# Recognizing a Phytophthora DUF4219 protein with a helical minibinder

The target is a DUF4219 domain-containing protein from Phytophthora, and the sequence used here may be just one domain of it.

Target sequence: MMKWNSEKDFDGTNYTAWKTRVRAVMEANDLWDIATLRERPPRSGSRHDEDKFWHRERKAKAFLLETLTDDLVVSVGAKRYAYQVLEYLEQTYEAKTWGKSSGNA

Its site combines an arginine-rich loop, from Leu37 to Ser44, with helical residues such as Trp54, Tyr83, Gln84 and Glu87 and a second loop bearing Arg80 and Tyr81. An 81-residue minibinder meets it through helices 1 and 3.

Starting binder: SEDEDDDEAASAEQRLWRKLYRILDQVLDRAAERGITDEEEIEARLRRLAAQNIDPDEYDLDEVEEDLEQLFEQELAAAAQ

Predicted starting complex, target first:
Amino acid sequence: MMKWNSEKDFDGTNYTAWKTRVRAVMEANDLWDIATLRERPPRSGSRHDEDKFWHRERKAKAFLLETLTDDLVVSVGAKRYAYQVLEYLEQTYEAKTWGKSSGNA
Amino acid sequence: SEDEDDDEAASAEQRLWRKLYRILDQVLDRAAERGITDEEEIEARLRRLAAQNIDPDEYDLDEVEEDLEQLFEQELAAAAQ
Repeated sequence: MMKWNSEKDFDGTNYTAWKTRVRAVMEANDLWDIATLRERPPRSGSRHDEDKFWHRERKAKAFLLETLTDDLVVSVGAKRYAYQVLEYLEQTYEAKTWGKSSGNA
Repeated sequence: SEDEDDDEAASAEQRLWRKLYRILDQVLDRAAERGITDEEEIEARLRRLAAQNIDPDEYDLDEVEEDLEQLFEQELAAAAQ
């Protein structure tokens, strides 16, 4: 599985640095497009392709949870999909930065 | 939730799949609250909510219903494990 340094877990205070690290790991593992809804489940009826997609979806969500402190895991524990975890964290914590700065503190 | 800084590809497909996941969540959460376990009843609720929330001029409802059936089958398979 992907490696993550638990000392870098997101605790609500360093969203930009956390997201930057998470994106890099997930892109390296072909999971970022699933987590951001840029890749959809396959519509063709191949069971193999569907199984591969849902395996990657579970990996994406599991990794995101691995990067969070226990309190945040509880907060997102009812989310079924990786994109919902990312969306919740962005809506809750990115708004504490001033606008669309890509430089990030 | 979108990263506007790096990727401006606003996608009708992304908007569709976000709606489909939300429809699935709403139906499954409601079914659990009401003790509904009949799969045909849940599928009927999925189709009804899709018809209420998906513009047929923008998306093919038959394809949307097939997408929702895939999502539901995945949730059934996950629950069986």

All structures, and all verdicts on whether binding rises, falls or holds, are computed rather than measured. Each round mutates the running best, initially the starting binder.

## Contacts along helices 1 and 3

Round 1 changes Ser1 to Asn and Arg18 to Leu, and predicted binding is weaker. Position 1, in the leading loop, makes no lasting contact either way. Arg18, on helix 1, lies against target Leu37 and Tyr83 and forms a salt bridge with Glu87. Leucine keeps only the Tyr83 contact, a plausible but unisolated cause.

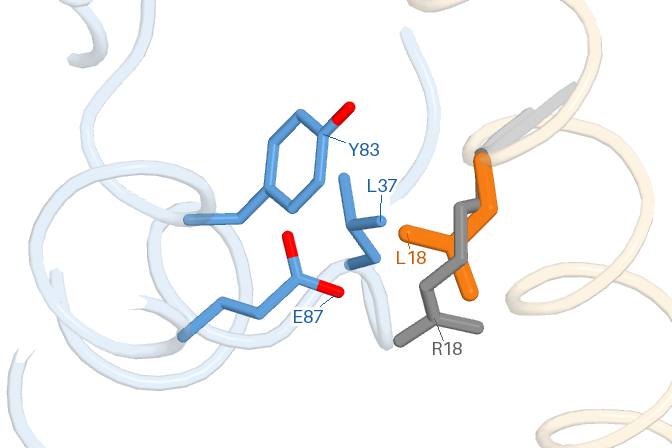
Arg18 to Leu, with the old side chain gray, the new one orange, and target Leu37, Tyr83 and Glu87 blue. Here and below, any dashes link polar atoms that lie close in one sampled model; a bond that most other predictions lack is treated as absent in the text.

Round 2, Asp5 to Glu with Gln74 to His, leaves predicted binding essentially unchanged. Loop position 5 stays clear of the target. On helix 3, histidine rests on target Trp54 as glutamine does, so either seems to suit the indole ring. Neither mutation is kept.

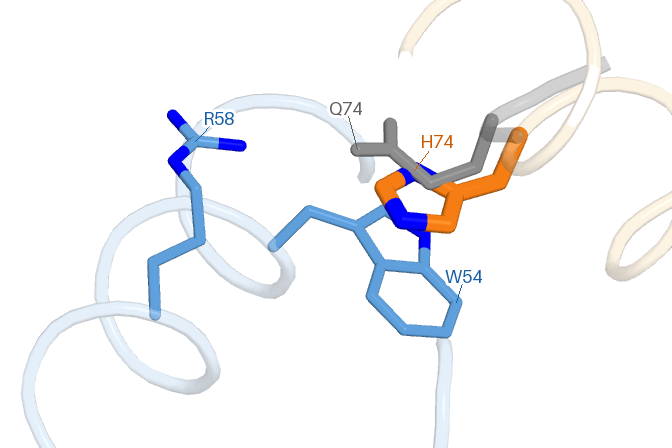
Gln74 to His beside target Trp54 and Arg58.

In round 3, Asp67 to Asn brings a large predicted loss, and the binder can no longer be placed reliably. This helix 3 aspartate pairs with target Arg43. Asparagine has nearly the same shape but no charge, which suggests that the ion pair matters.

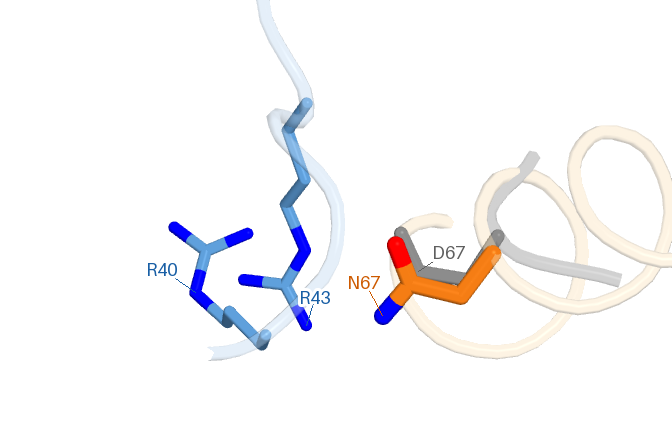
Asp67 to Asn, laid onto the earlier pose, with target Arg40 and Arg43.

Round 4 combines Gln14 to Asp and Asp25 to Ala, both on helix 1, and is predicted to weaken binding. Gln14 hydrogen-bonds to the backbone of target Thr36 and leans on Leu37, while Asp25 pairs with target Arg80 and hydrogen-bonds to Gln84. Both shorter replacements only graze these partners, and either could be responsible.

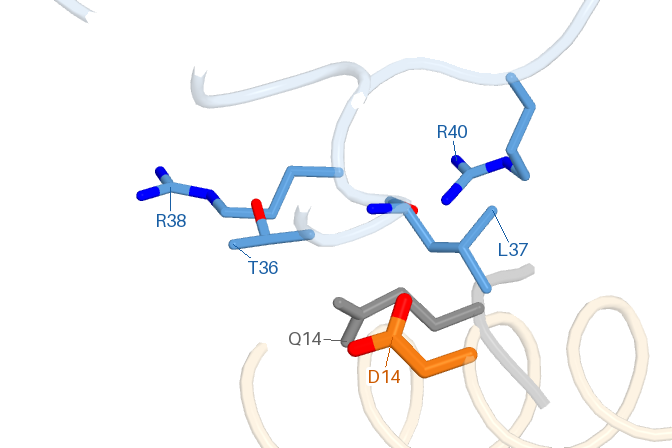
Gln14 to Asp near target Thr36, Leu37, Arg38 and Arg40.

With Asp67 to Glu in round 5, the binder is predicted to bind more weakly. Glutamate bridges both Arg40 and Arg43 of the target, but the pose shifts and binder Glu63 loses its own bridge to Arg43. Charge is apparently not enough, and the extra methylene may disturb the fit.

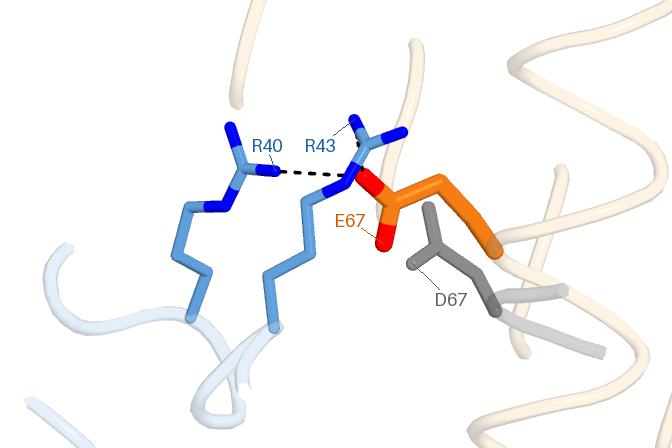
Asp67 to Glu with target Arg40 and Arg43.

## The leading loop and the aromatic patch

Round 6 changes Asp6 to Glu, with no appreciable predicted effect. Neither acid engages the target from this loop position, and the running best stands.

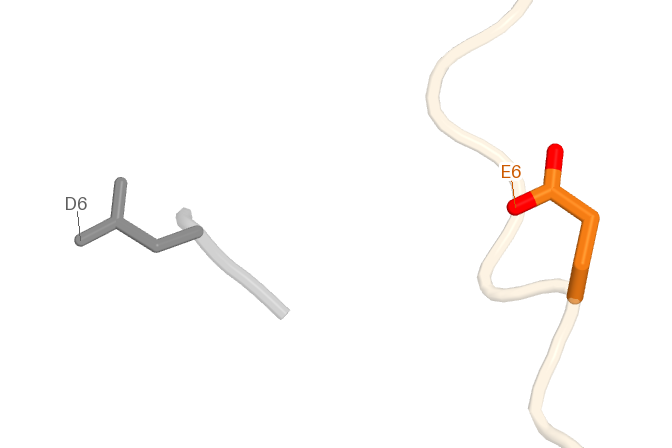
Asp6 to Glu, with the old binder laid onto the new pose and no target residue near enough to draw.

Round 7 pairs Leu71 to Trp with Glu75 to Met, and predicted binding is much weaker. On helix 3, Leu71 sits against target Trp54 and Glu75 hydrogen-bonds to Tyr81. The variant has no dependable pose, so crowding by tryptophan and loss of the polar contact both remain conjectures.

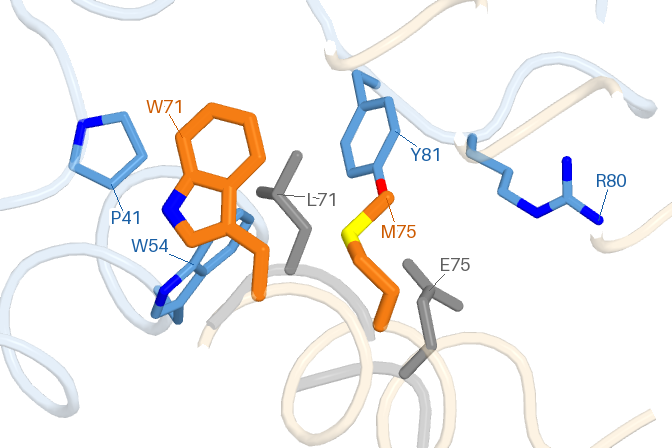
Leu71 to Trp and Glu75 to Met, laid onto the earlier pose, with target Pro41, Trp54, Arg80 and Tyr81.

Tyr21 to Trp, in round 8, gives a large predicted loss. From helix 1, the tyrosine nestles among target Leu37, Trp54, Tyr81 and Tyr83. Tryptophan leaves the binding mode uncertain, perhaps because its fused rings are too wide for this hydrophobic patch.

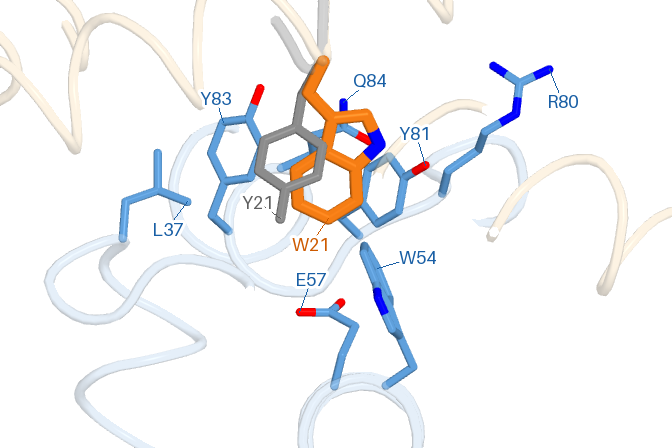
Tyr21 to Trp, laid onto the earlier pose, among target Leu37, Trp54, Tyr81 and Tyr83.

Round 9 combines Asp5 to Asn with Tyr21 to Trp and is predicted to weaken binding greatly. Again no trustworthy pose emerges. Asp5 has no lasting target contact to lose, and the tryptophan alone has the same effect, so the loop mutation offers no evident rescue.

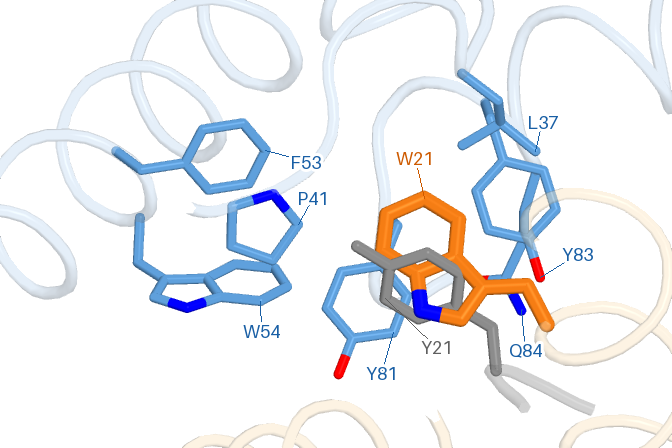
Tyr21 to Trp with target Leu37, Pro41, Trp54, Tyr81 and Tyr83.

## Helix 1, from target Arg80 to the arginine-rich loop

In round 10, Asp29 to Leu produces a predicted loss. The helix 1 aspartate forms a salt bridge with target Arg80, whereas leucine finds no stable partner. Binder Glu75 picks up a bridge to Arg80, but apparently does not compensate.

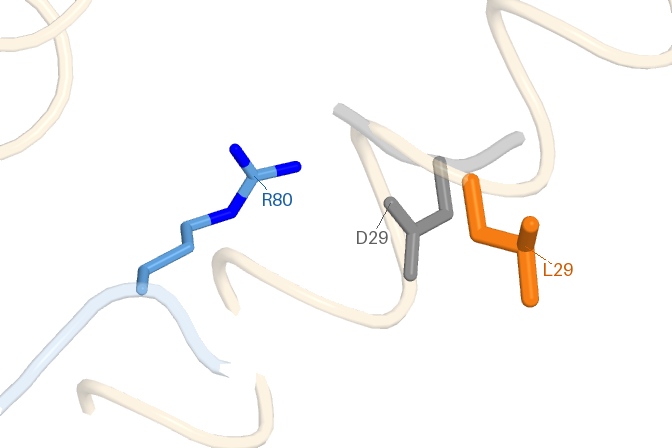
Asp29 to Leu beside target Arg80.

Round 11 changes Leu24 to Val and is predicted to strengthen binding. Both side chains merely brush target Tyr81 from helix 1, so direct contacts do not explain the result. Binder Glu75 gains a bridge to Arg80, this time with Asp29 still present, which may contribute. The variant becomes the running best.

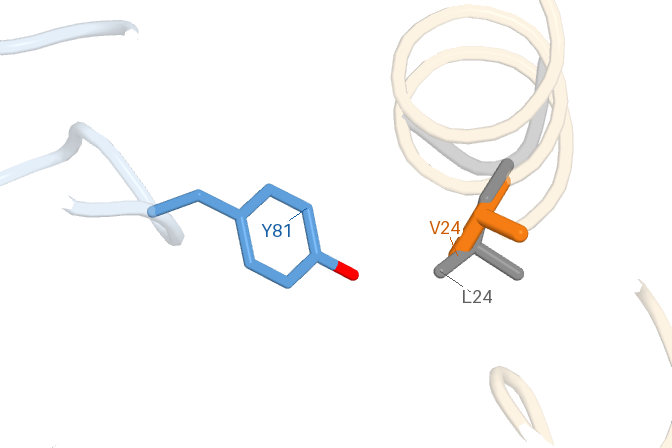
Leu24 to Val beside target Tyr81.

Round 12 brings Gln14 to Leu and Arg18 to Met, for a large predicted loss. Both new side chains touch target Leu37, and methionine also reaches Tyr83. However, the hydrogen bond to the Thr36 backbone and the bridge to Glu87 disappear, the pose moves, and binder Gln70 loses its hydrogen bond to Trp54. Hydrophobic contact seems a poor substitute for this polar pair, though their shares cannot be separated.

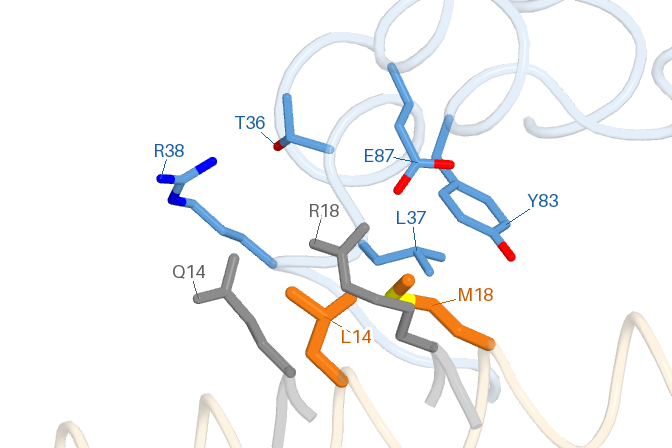
Gln14 to Leu and Arg18 to Met with target Thr36, Leu37, Arg38, Tyr83 and Glu87.

After Glu13 to Met and Gln74 to His in round 13, predicted binding is stronger. In the running best, Glu13 on helix 1 hardly reaches target Arg40. Methionine lies along both Arg38 and Arg40, whose aliphatic stems can accommodate a flexible nonpolar neighbor. His74 keeps the Trp54 contact and appeared neutral in round 2, making methionine the likelier contributor, although it is not tested alone. Both mutations carry forward.

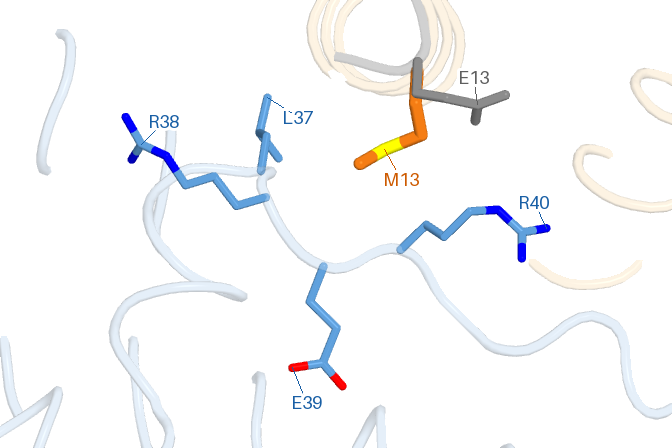
Glu13 to Met against target Leu37, Arg38, Glu39 and Arg40.

## The center of the interface and its polar borders

Round 14, Tyr21 to His with Gln70 to Asn, is predicted to bind far more weakly. The smaller, more polar histidine retains target Tyr81 and Tyr83 but loses Leu37 and Trp54. On helix 3, asparagine keeps the hydrogen bond to the backbone of target Pro42 but no longer reaches Glu50 or Trp54. Binder Asp29 also loses its bridge to Arg80. Either shortened side chain could be loosening the fit.

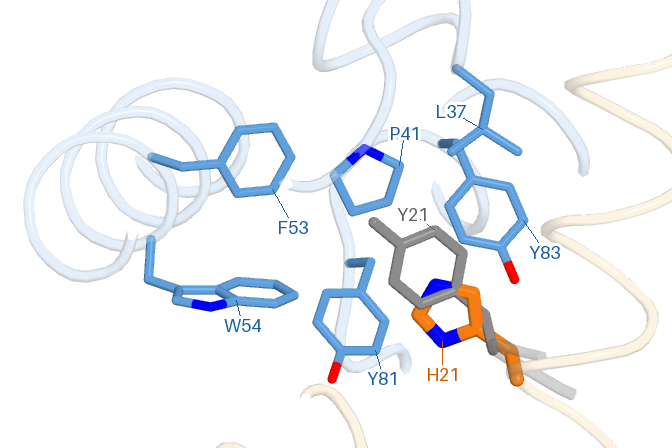
Tyr21 to His among target Leu37, Trp54, Tyr81 and Tyr83.

Round 15 changes Ala10 to Glu and Asp25 to Ser, yielding a predicted gain. Glu10, in the loop, makes only a glancing contact with target Tyr83. Ser25 gives up the Arg80 bridge but keeps the hydrogen bond to Gln84, which alanine lacked in round 4. The backbone of binder Tyr21 now also bonds to Gln84, and binder Gln70 bonds to Glu50, while Arg18 loses its Glu87 bridge and Tyr21 its Tyr83 contact. A small hydroxyl group may let helix 1 settle more favorably, but neither mutation is isolated. Both join the running best.

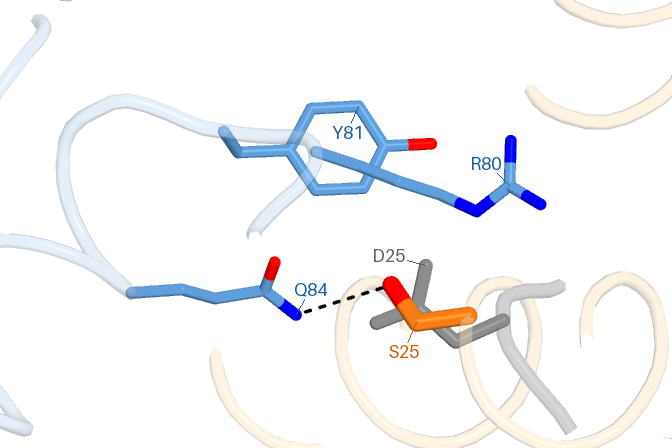
Asp25 to Ser with target Arg80, Tyr81 and Gln84.

Tyr21 to His and Glu63 to Ile, in round 16, make predicted binding much weaker, with no reliable pose. Glu63, on helix 3, scarcely touches target Arg43 in the running best, whereas Tyr21 contacts Leu37, Trp54 and Tyr81. Suspicion falls on the histidine, which is shared with round 14 but never tested alone.

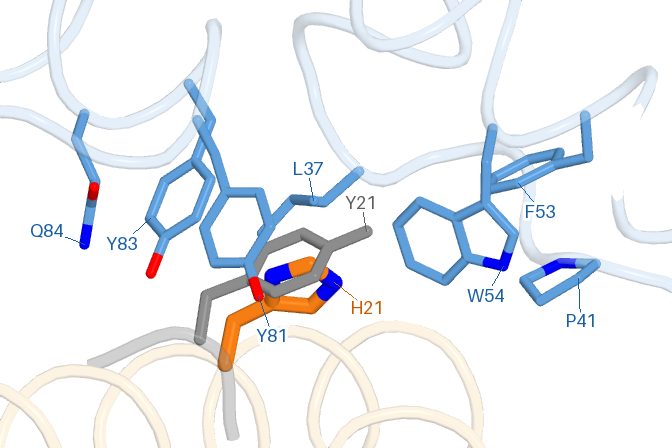
Tyr21 to His with target Leu37, Trp54, Tyr81, Tyr83 and Gln84.

Round 17 introduces Met13 to Tyr and Asp67 to Trp, and the result is a predicted loss. Tyrosine keeps target Arg40 but loses Arg38. Tryptophan trades salt bridges with Arg40 and Arg43 for packing against Pro41, Pro42 and Arg43. That packing may explain why this uncharged residue retains a pose when asparagine does not, though the second mutation clouds the comparison.

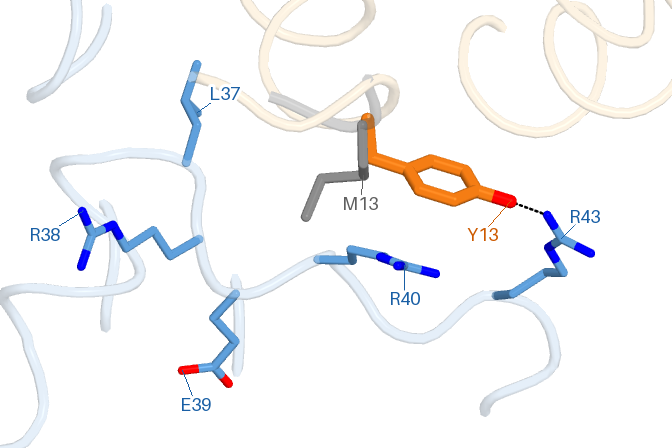
Met13 to Tyr near target Leu37, Arg38, Arg40 and Arg43.

## The whole interface

The best design comes from round 15 and carries Ala10 to Glu, Glu13 to Met, Leu24 to Val, Asp25 to Ser and Gln74 to His. It is predicted to bind far more tightly than the starting binder, through a confidently modelled interface.

Final binder: SEDEDDDEAESAMQRLWRKLYRIVSQVLDRAAERGITDEEEIEARLRRLAAQNIDPDEYDLDEVEEDLEQLFEHELAAAAQ

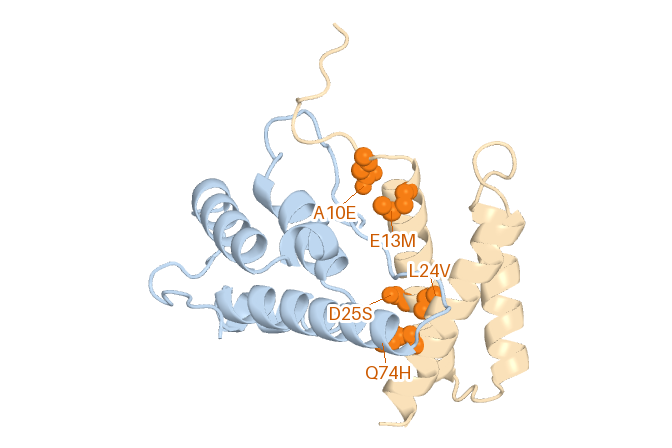
The final complex, with the target pale blue, the binder pale orange, and side chains that differ from the start as orange spheres.

The predictions favor a closely fitted hydrophobic center. Binder Tyr21 and Leu71 cover target Trp54 and Tyr81, with Tyr21 also reaching Leu37 and either histidine or glutamine at 74 resting on Trp54. Along the target's arginine-rich loop, they favor a flexible nonpolar residue such as Met13 beside Trp17, and the short acid Asp67 facing Arg40 and Arg43.

At the borders, the favored design places Asp29 and Glu75 against target Arg80, Arg22 against Glu87, and Arg18 on Tyr83. Gln14 and Gln70 reach the target's backbone, Ser25 hydrogen-bonds to target Gln84, and valine is preferred to leucine at 24.

The predictions most clearly disfavor tryptophan at binder position 21, asparagine or glutamate at 67, and leucine at 29. On the less certain evidence of paired mutations, they also argue against histidine at 21, tryptophan at 71, shortening Gln14 or Gln70, and making positions 14 and 18 hydrophobic.